# Fitting a minibinder to ribosomal protein uL22

The binder covers a surface of bacterial large ribosomal subunit protein uL22 where strands and loops display hydrophobic side chains among positively charged arginines and lysines.

Target sequence: MEVRAKLRFVRMGPRKARLVADLIRGKGSEEAVNILRFTQKAAAKIISKLLKSAIANATQKKSIDIDRLYVKQITVDQGPMMKRFMPRALGRATTIRKKTSHIQIVLDEK

The starting design, a helical minibinder of 66 residues: GEEEEYLKEIFDNPDDYIKEFIKDFRKEFGEEIEEDEIIFVFYNSLAMDFEELGLDELFDKKMALL

Modelled complex:
Amino acid sequence: MEVRAKLRFVRMGPRKARLVADLIRGKGSEEAVNILRFTQKAAAKIISKLLKSAIANATQKKSIDIDRLYVKQITVDQGPMMKRFMPRALGRATTIRKKTSHIQIVLDEK
Amino acid sequence: GEEEEYLKEIFDNPDDYIKEFIKDFRKEFGEEIEEDEIIFVFYNSLAMDFEELGLDELFDKKMALL
Repeated sequence: MEVRAKLRFVRMGPRKARLVADLIRGKGSEEAVNILRFTQKAAAKIISKLLKSAIANATQKKSIDIDRLYVKQITVDQGPMMKRFMPRALGRATTIRKKTSHIQIVLDEK
Repeated sequence: GEEEEYLKEIFDNPDDYIKEFIKDFRKEFGEEIEEDEIIFVFYNSLAMDFEELGLDELFDKKMALL
């Protein structure tokens, strides 16, 4: 049984997000949490929260043993550019746009 | 600094900033997008701006007070 979780419009470029996503693809859920915990990248914090949400859904709502869960799939799609929050004095003179990503994790039983 | 004060101002009265963000977000990306999703985007974007400025600890402290 698959458990899915997603976040859209994540303030991060897809290339940076994919580098971290690749670290956990195919890993057991507990191993993936540990990999992200010790990865010193901004993407690791966001992907860790998404992963933990998917694990919580699987273990609490589906009664799936955490030892049997693994990261079946993790996808990062390009989202739109978004404006940065800026003080009026700075933001009025320059508009800075930041990349976003759409991230989805699929957990399954081994 | 000036950026820190601006970000602190957002936390002092987030509802006004969130309302304007929802309006602008829907105008740019679609009127059909659920308010709850846009609120997530608001705080995620704010968190990333704090981190880019080296203020992620301050952000975490402010979020704990909300």

The binder's first two helices meet a target stretch running from Pro80 to Pro87, while its third lies against both that stretch and the target's Leu7 to Arg11. All structures and binding effects here are computed, not measured, and may be mistaken. Each trial makes replacements in the best binder so far, called the reference.

## Trial 1

Q: What does Phe29Thr/Ile33Tyr do to the starting design?

A: It is predicted to weaken binding greatly. Phe29 in helix 2 rests against the target's Pro80 and Met82, and Ile33 in the following loop against target Phe9. The variant has no reliable placement, perhaps because a small polar threonine and a bulky tyrosine fit this hydrophobic patch poorly.

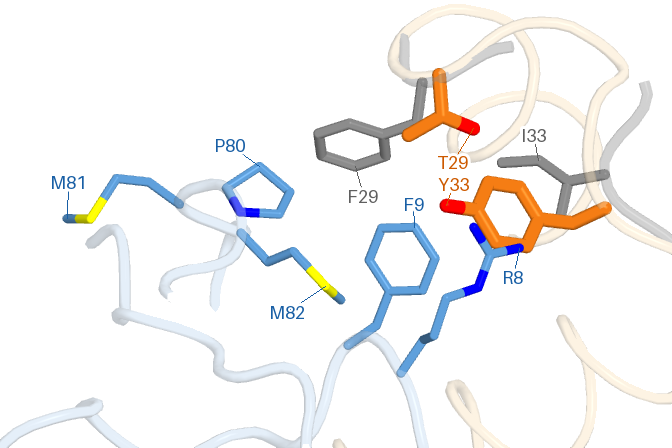
Phe29Thr/Ile33Tyr overlaid on the reference pose near target Phe9, Pro80 and Met82, with old side chains gray, new ones orange and target residues blue. Each close-up shows one of several predicted models, with close polar atoms joined by dashes; a bond that most other predictions lack is treated as absent in the text.

## Trial 2

Q: How does Asp49Phe/Glu52Tyr in helix 3 fare?

A: Predicted affinity is far lower. Both original acids form salt bridges with the target's Arg11 and Arg84, and Glu52 also reaches target Lys98. Neutral rings cannot supply that charge pairing, which may be why no dependable complex emerges.

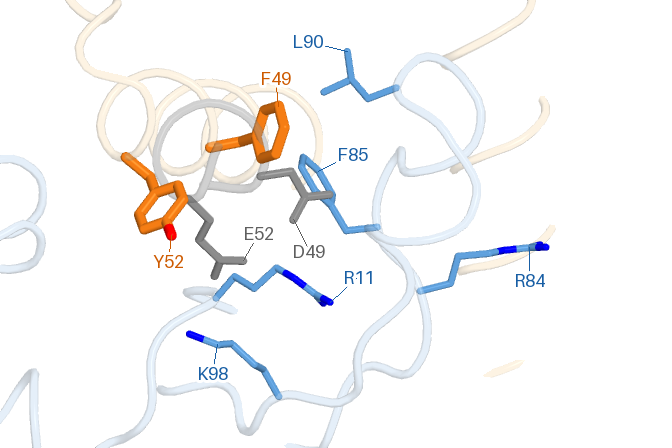
Asp49Phe/Glu52Tyr beside target Arg11, Arg84 and Lys98.

## Trial 3

Q: What follows from Tyr6Ile/Asp49Gly?

A: The variant is expected to be a much weaker binder. Tyr6 in helix 1 lies along the target's Phe85, Met86 and Pro87, while Asp49 hydrogen-bonds to that loop's backbone. Docking becomes uncertain, possibly through loss of the ring, the charge or helix stability.

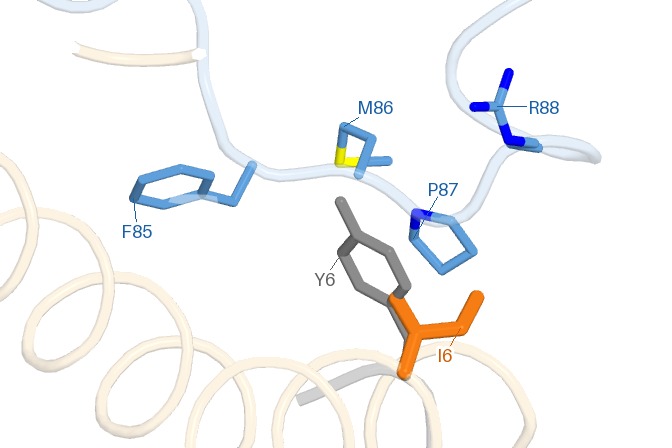
Tyr6Ile overlaid on the reference pose by target Phe85, Met86 and Pro87.

## Trial 4

Q: Where does Ile33Phe/Ser45Thr/Glu52Ile leave the design?

A: It comes out far behind in the prediction, with no trustworthy placement. Glu52 loses its charge, and larger side chains must fit where Ile33 meets target Phe9 and Ser45 meets target Phe85. Any of these could contribute.

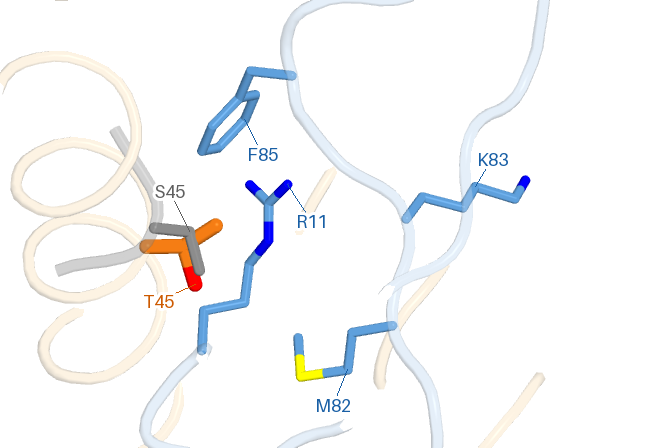
Ser45Thr near target Arg11, Met82 and Phe85.

## Trial 5

Q: What happens with Phe21Leu/Phe29Met/Leu46Val?

A: This design is predicted to bind more weakly. Met29 preserves the contacts with target Pro80 and Met82, but the smaller Leu21 and Val46 lose target Phe85, as do the binder's Phe42 and Ser45. New links from binder Tyr17 to target Arg84 and binder Glu31 to target Arg8 apparently cannot compensate.

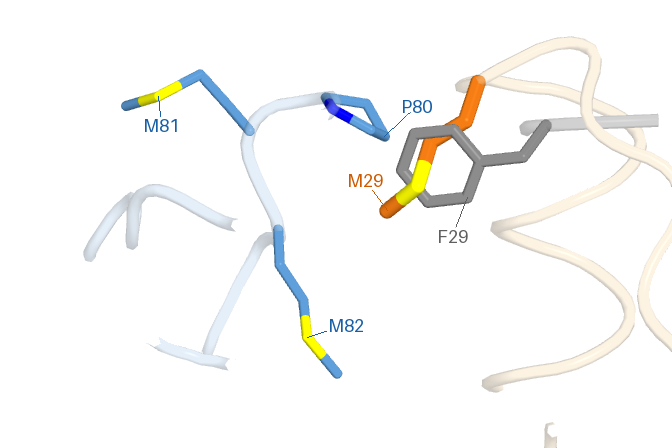
Phe29Met beside target Pro80 and Met82.

## Trial 6

Q: How does Glu2Asp/Ser45Asp/Glu52Arg compare with the reference?

A: Its predicted affinity is much lower. Asp45 gains salt bridges to the target's Arg11 and Arg84, but Arg52 puts a positive charge beside that same Arg11, probably repelling it. Binder positions 6, 21 and 45 also lose their packing against target Phe85. Position 2 only grazes the target either way.

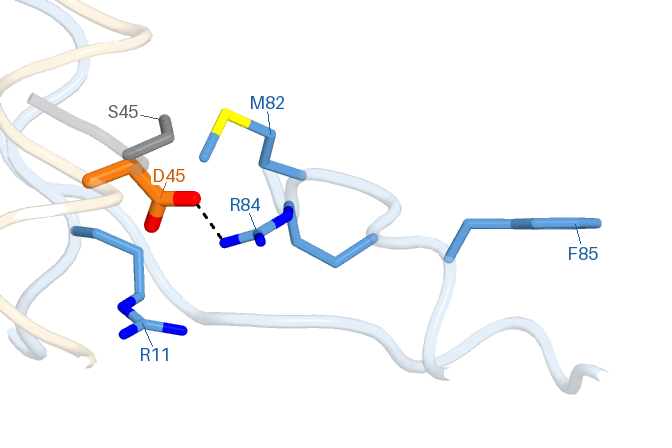
Ser45Asp among target Arg11, Arg84 and Phe85.

## Trial 7

Q: What is the effect of Phe42Lys/Glu52Ser?

A: The pair is predicted to weaken binding sharply. It removes a ring that touches target Phe85 and an acid that pairs with the target's basic residues. No convincing complex results, plausibly also because the added lysine is unwelcome near a positive surface.

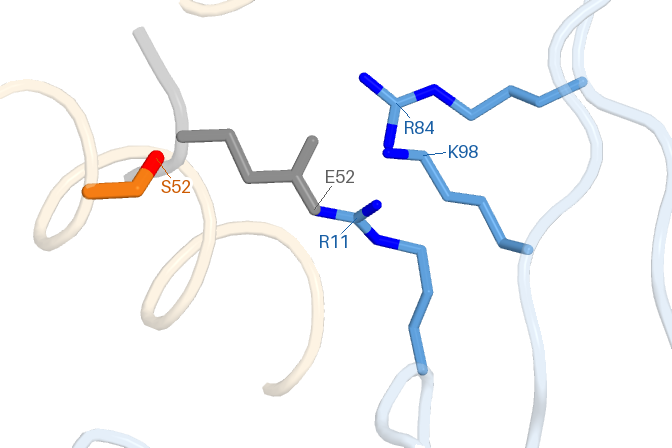
Glu52Ser with target Arg11, Arg84 and Lys98.

## Trial 8

Q: How does Tyr6Phe/Asn44Phe/Leu58Gly fare?

A: It is predicted to bind more tightly and becomes the reference. Phe6 keeps tyrosine's packing without its hydrogen bond to the target's Met86 backbone. In helix 3, Phe44 trades a hydrogen bond to the target's Arg11 backbone for packing against target Val10, Arg11 and Ile46, and binder Phe40 now reaches target Ile46 and Lys49. Position 58 makes no lasting contact. Broader packing may explain the gain, though no replacement is tested alone.

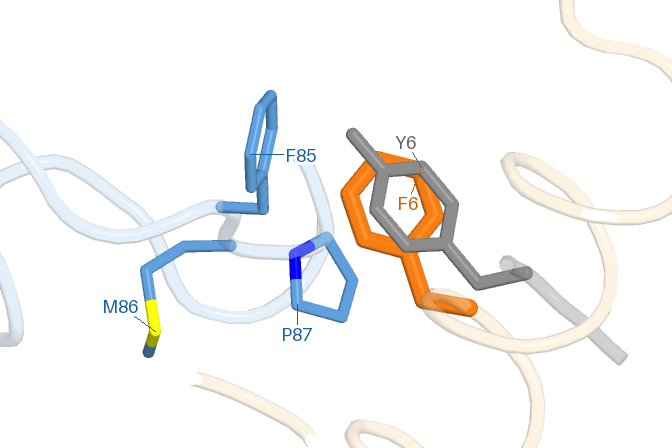
Tyr6Phe alongside target Phe85, Met86 and Pro87.

## Trial 9

Q: What does Phe44His/Phe59Trp do to this reference?

A: Predicted affinity is about unchanged, so the reference stays. His44 still lies against target Val10 and Arg11, losing target Ile46 but restoring the backbone hydrogen bond, which may offset the loss. In helix 4, Trp59 gives up phenylalanine's contact with target Lys45.

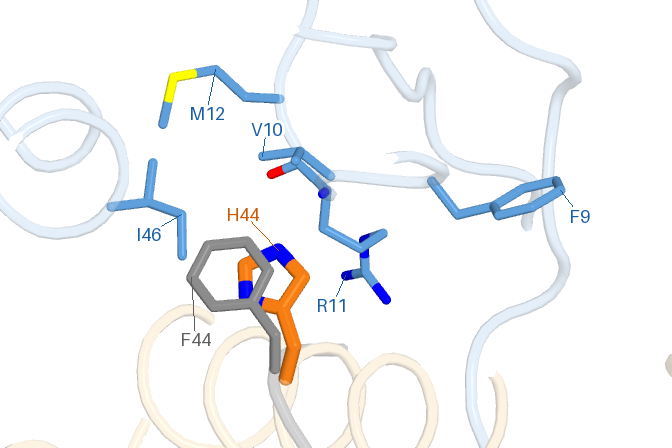
Phe44His near target Val10, Arg11 and Ile46.

## Trial 10

Q: What comes of Glu3Arg/Phe25Val?

A: A far weaker binder is expected, and its position is unresolved. Arg3 reverses a charge that pairs with target Arg84, while Val25 shrinks a side chain spanning target Phe9 and Met82. Either change could be responsible.

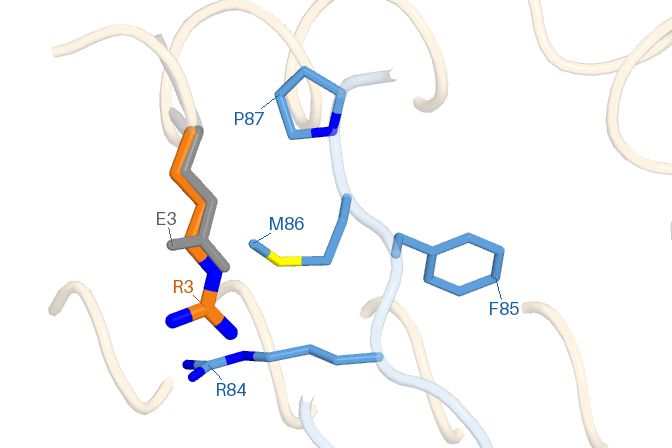
Glu3Arg overlaid on the reference pose near target Arg84 and Phe85.

## Trial 11

Q: How does the design respond to Val41Ile/Asp49Glu/Glu52Tyr?

A: It falls far behind in the prediction and cannot be placed reliably. Isoleucine adds bulk where Val41 meets target Phe9 and Met82, Glu49 lengthens a salt-bridging acid, and Tyr52 removes another. That lost charge prevents judging the two conservative replacements separately.

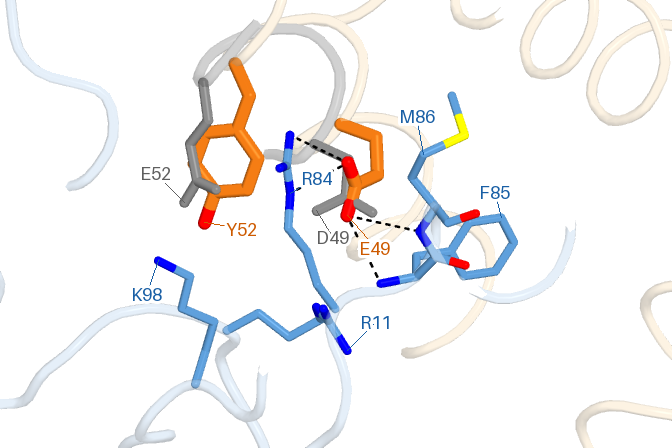
Asp49Glu/Glu52Tyr beside target Arg11, Arg84 and Lys98.

## Trial 12

Q: What about Phe42Leu/Leu53Val/Leu66Tyr?

A: The variant is predicted to bind much more weakly. In the reference, Phe42 touches target Phe85, Leu53 brushes target Arg84, and the terminal Leu66 holds target Lys49 through packing and a backbone hydrogen bond. Altered shapes may disturb these fits, but the modelled complex is too uncertain to tell.

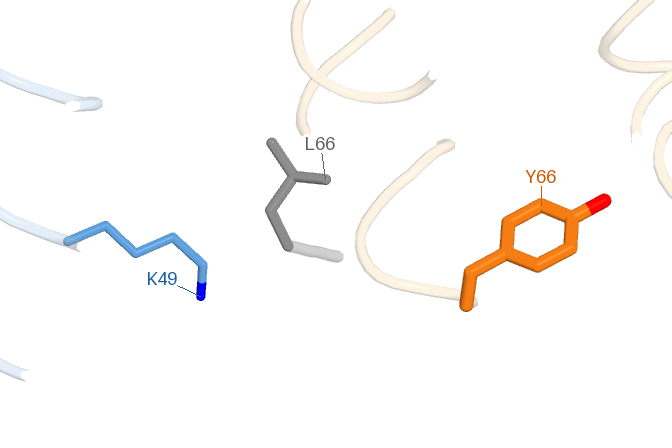
Leu66Tyr overlaid on the reference pose by target Lys49.

## Trial 13

Q: What happens with Glu51Tyr/Lys62Thr?

A: Predicted affinity is higher, and both replacements join the reference. Neither original residue touches the target consistently. Tyr51 in helix 3 now rests against Ala42 on a target helix, while Thr62 stays off the interface. The added packing may help, even as binder Asp60 loses its salt bridge to target Lys45, but Thr62 could also contribute.

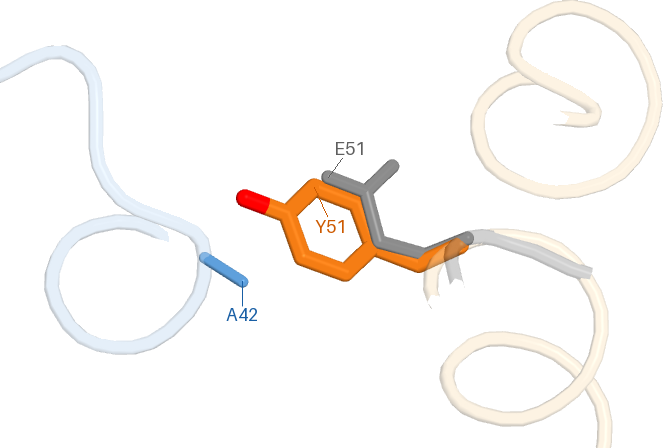
Glu51Tyr beside target Ala42.

## Trial 14

Q: Where does Ile10Arg/Phe21Tyr/Ile33Thr leave the design?

A: It is expected to be a much weaker binder. Arg10 loses isoleucine's contact with target Phe85, Tyr21 leaves that ring and only skims target Met82, and Thr33 lets go of target Phe9. More polar side chains seem poorly suited to these hydrophobic partners.

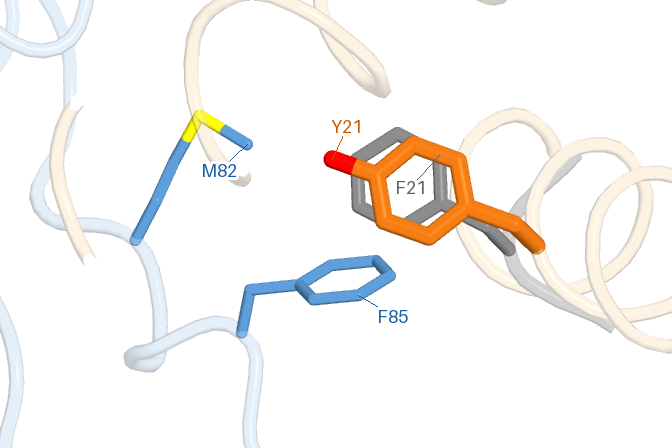
Phe21Tyr near target Met82 and Phe85.

## Trial 15

Q: What is the effect of Val41Arg/Met48Tyr?

A: Predicted affinity drops steeply, and no credible placement remains. Arginine brings length and charge to valine's spot against target Phe9 and Met82. A rigid tyrosine may also fit less well than flexible Met48 among target Arg11, Met12 and Ala42.

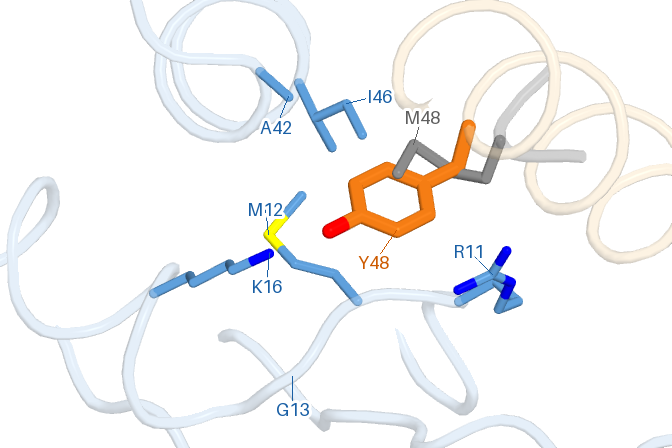
Met48Tyr among target Arg11, Met12 and Ala42.

## Trial 16

Q: How does Phe59Leu/Leu66Phe compare with the reference?

A: It comes out far behind in the prediction. Leu59 no longer holds target Lys45, and Phe66 stays against target Lys49 without the backbone hydrogen bond. These modest contact changes do not fully explain so large a drop.

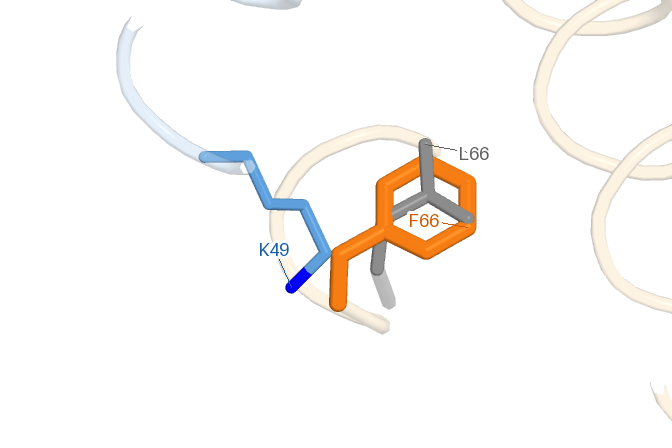
Leu66Phe next to target Lys49.

## Trial 17

Q: What follows from Glu37Ser/Leu53Phe/Leu66Val?

A: Together they are predicted to weaken binding greatly. Ser37 loses the salt bridge to target Arg8, Val66 scarcely reaches target Lys49, and position 53 still only brushes target Arg84. The binder shifts and its Phe40 also leaves target Lys49, suggesting that these outer contacts help position it.

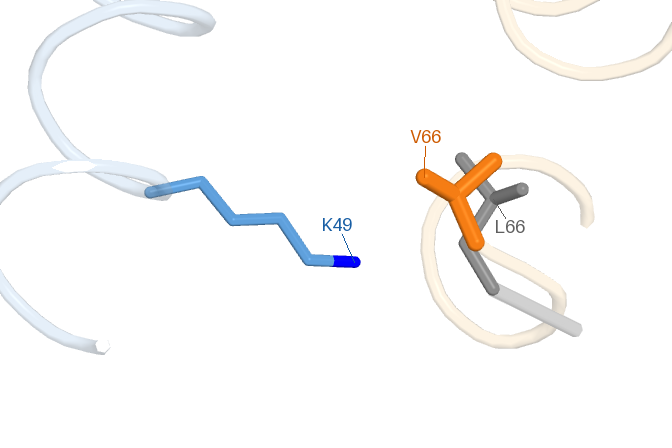
Leu66Val near target Lys49, with the reference binder overlaid on the new pose.

## What this target wants from a binder

The best design comes from trial 13 and carries Tyr6Phe/Asn44Phe/Glu51Tyr/Leu58Gly/Lys62Thr. It is predicted to bind much more tightly than the start, with a confidently modelled interface.

Final sequence: GEEEEFLKEIFDNPDDYIKEFIKDFRKEFGEEIEEDEIIFVFYFSLAMDFYELGLDEGFDKTMALL

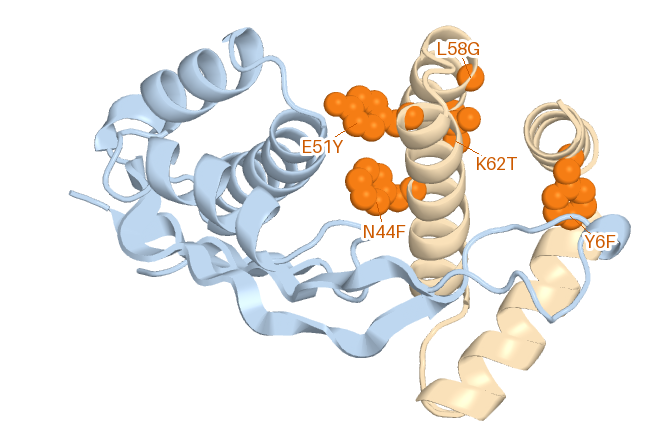
The final complex, with the target pale blue, the binder pale orange and side chains that differ from the start as orange spheres.

Because replacements always come in groups, preferences at single positions are inferences. The predictions favor hydrophobic cover for the target's Phe9, Met82 and Phe85, supplied by binder phenylalanines 6, 21, 25, 29 and 42 with Ile10, Ile33, Val41 and Leu46. They also favor acids at binder positions 3, 37, 49 and 52, facing the target's Arg8, Arg11, Arg84 and Lys98.

The favored design extends onto the target's Ala42 to Lys49 helix through binder Phe40, Phe44, Met48, Tyr51, Phe59 and Leu66, although histidine appears tolerable at 44. The predictions argue against shrinking the central hydrophobic side chains or making them polar, exchanging Leu66 for a ring or valine, and removing or reversing the negative charges that face the target's basic residues.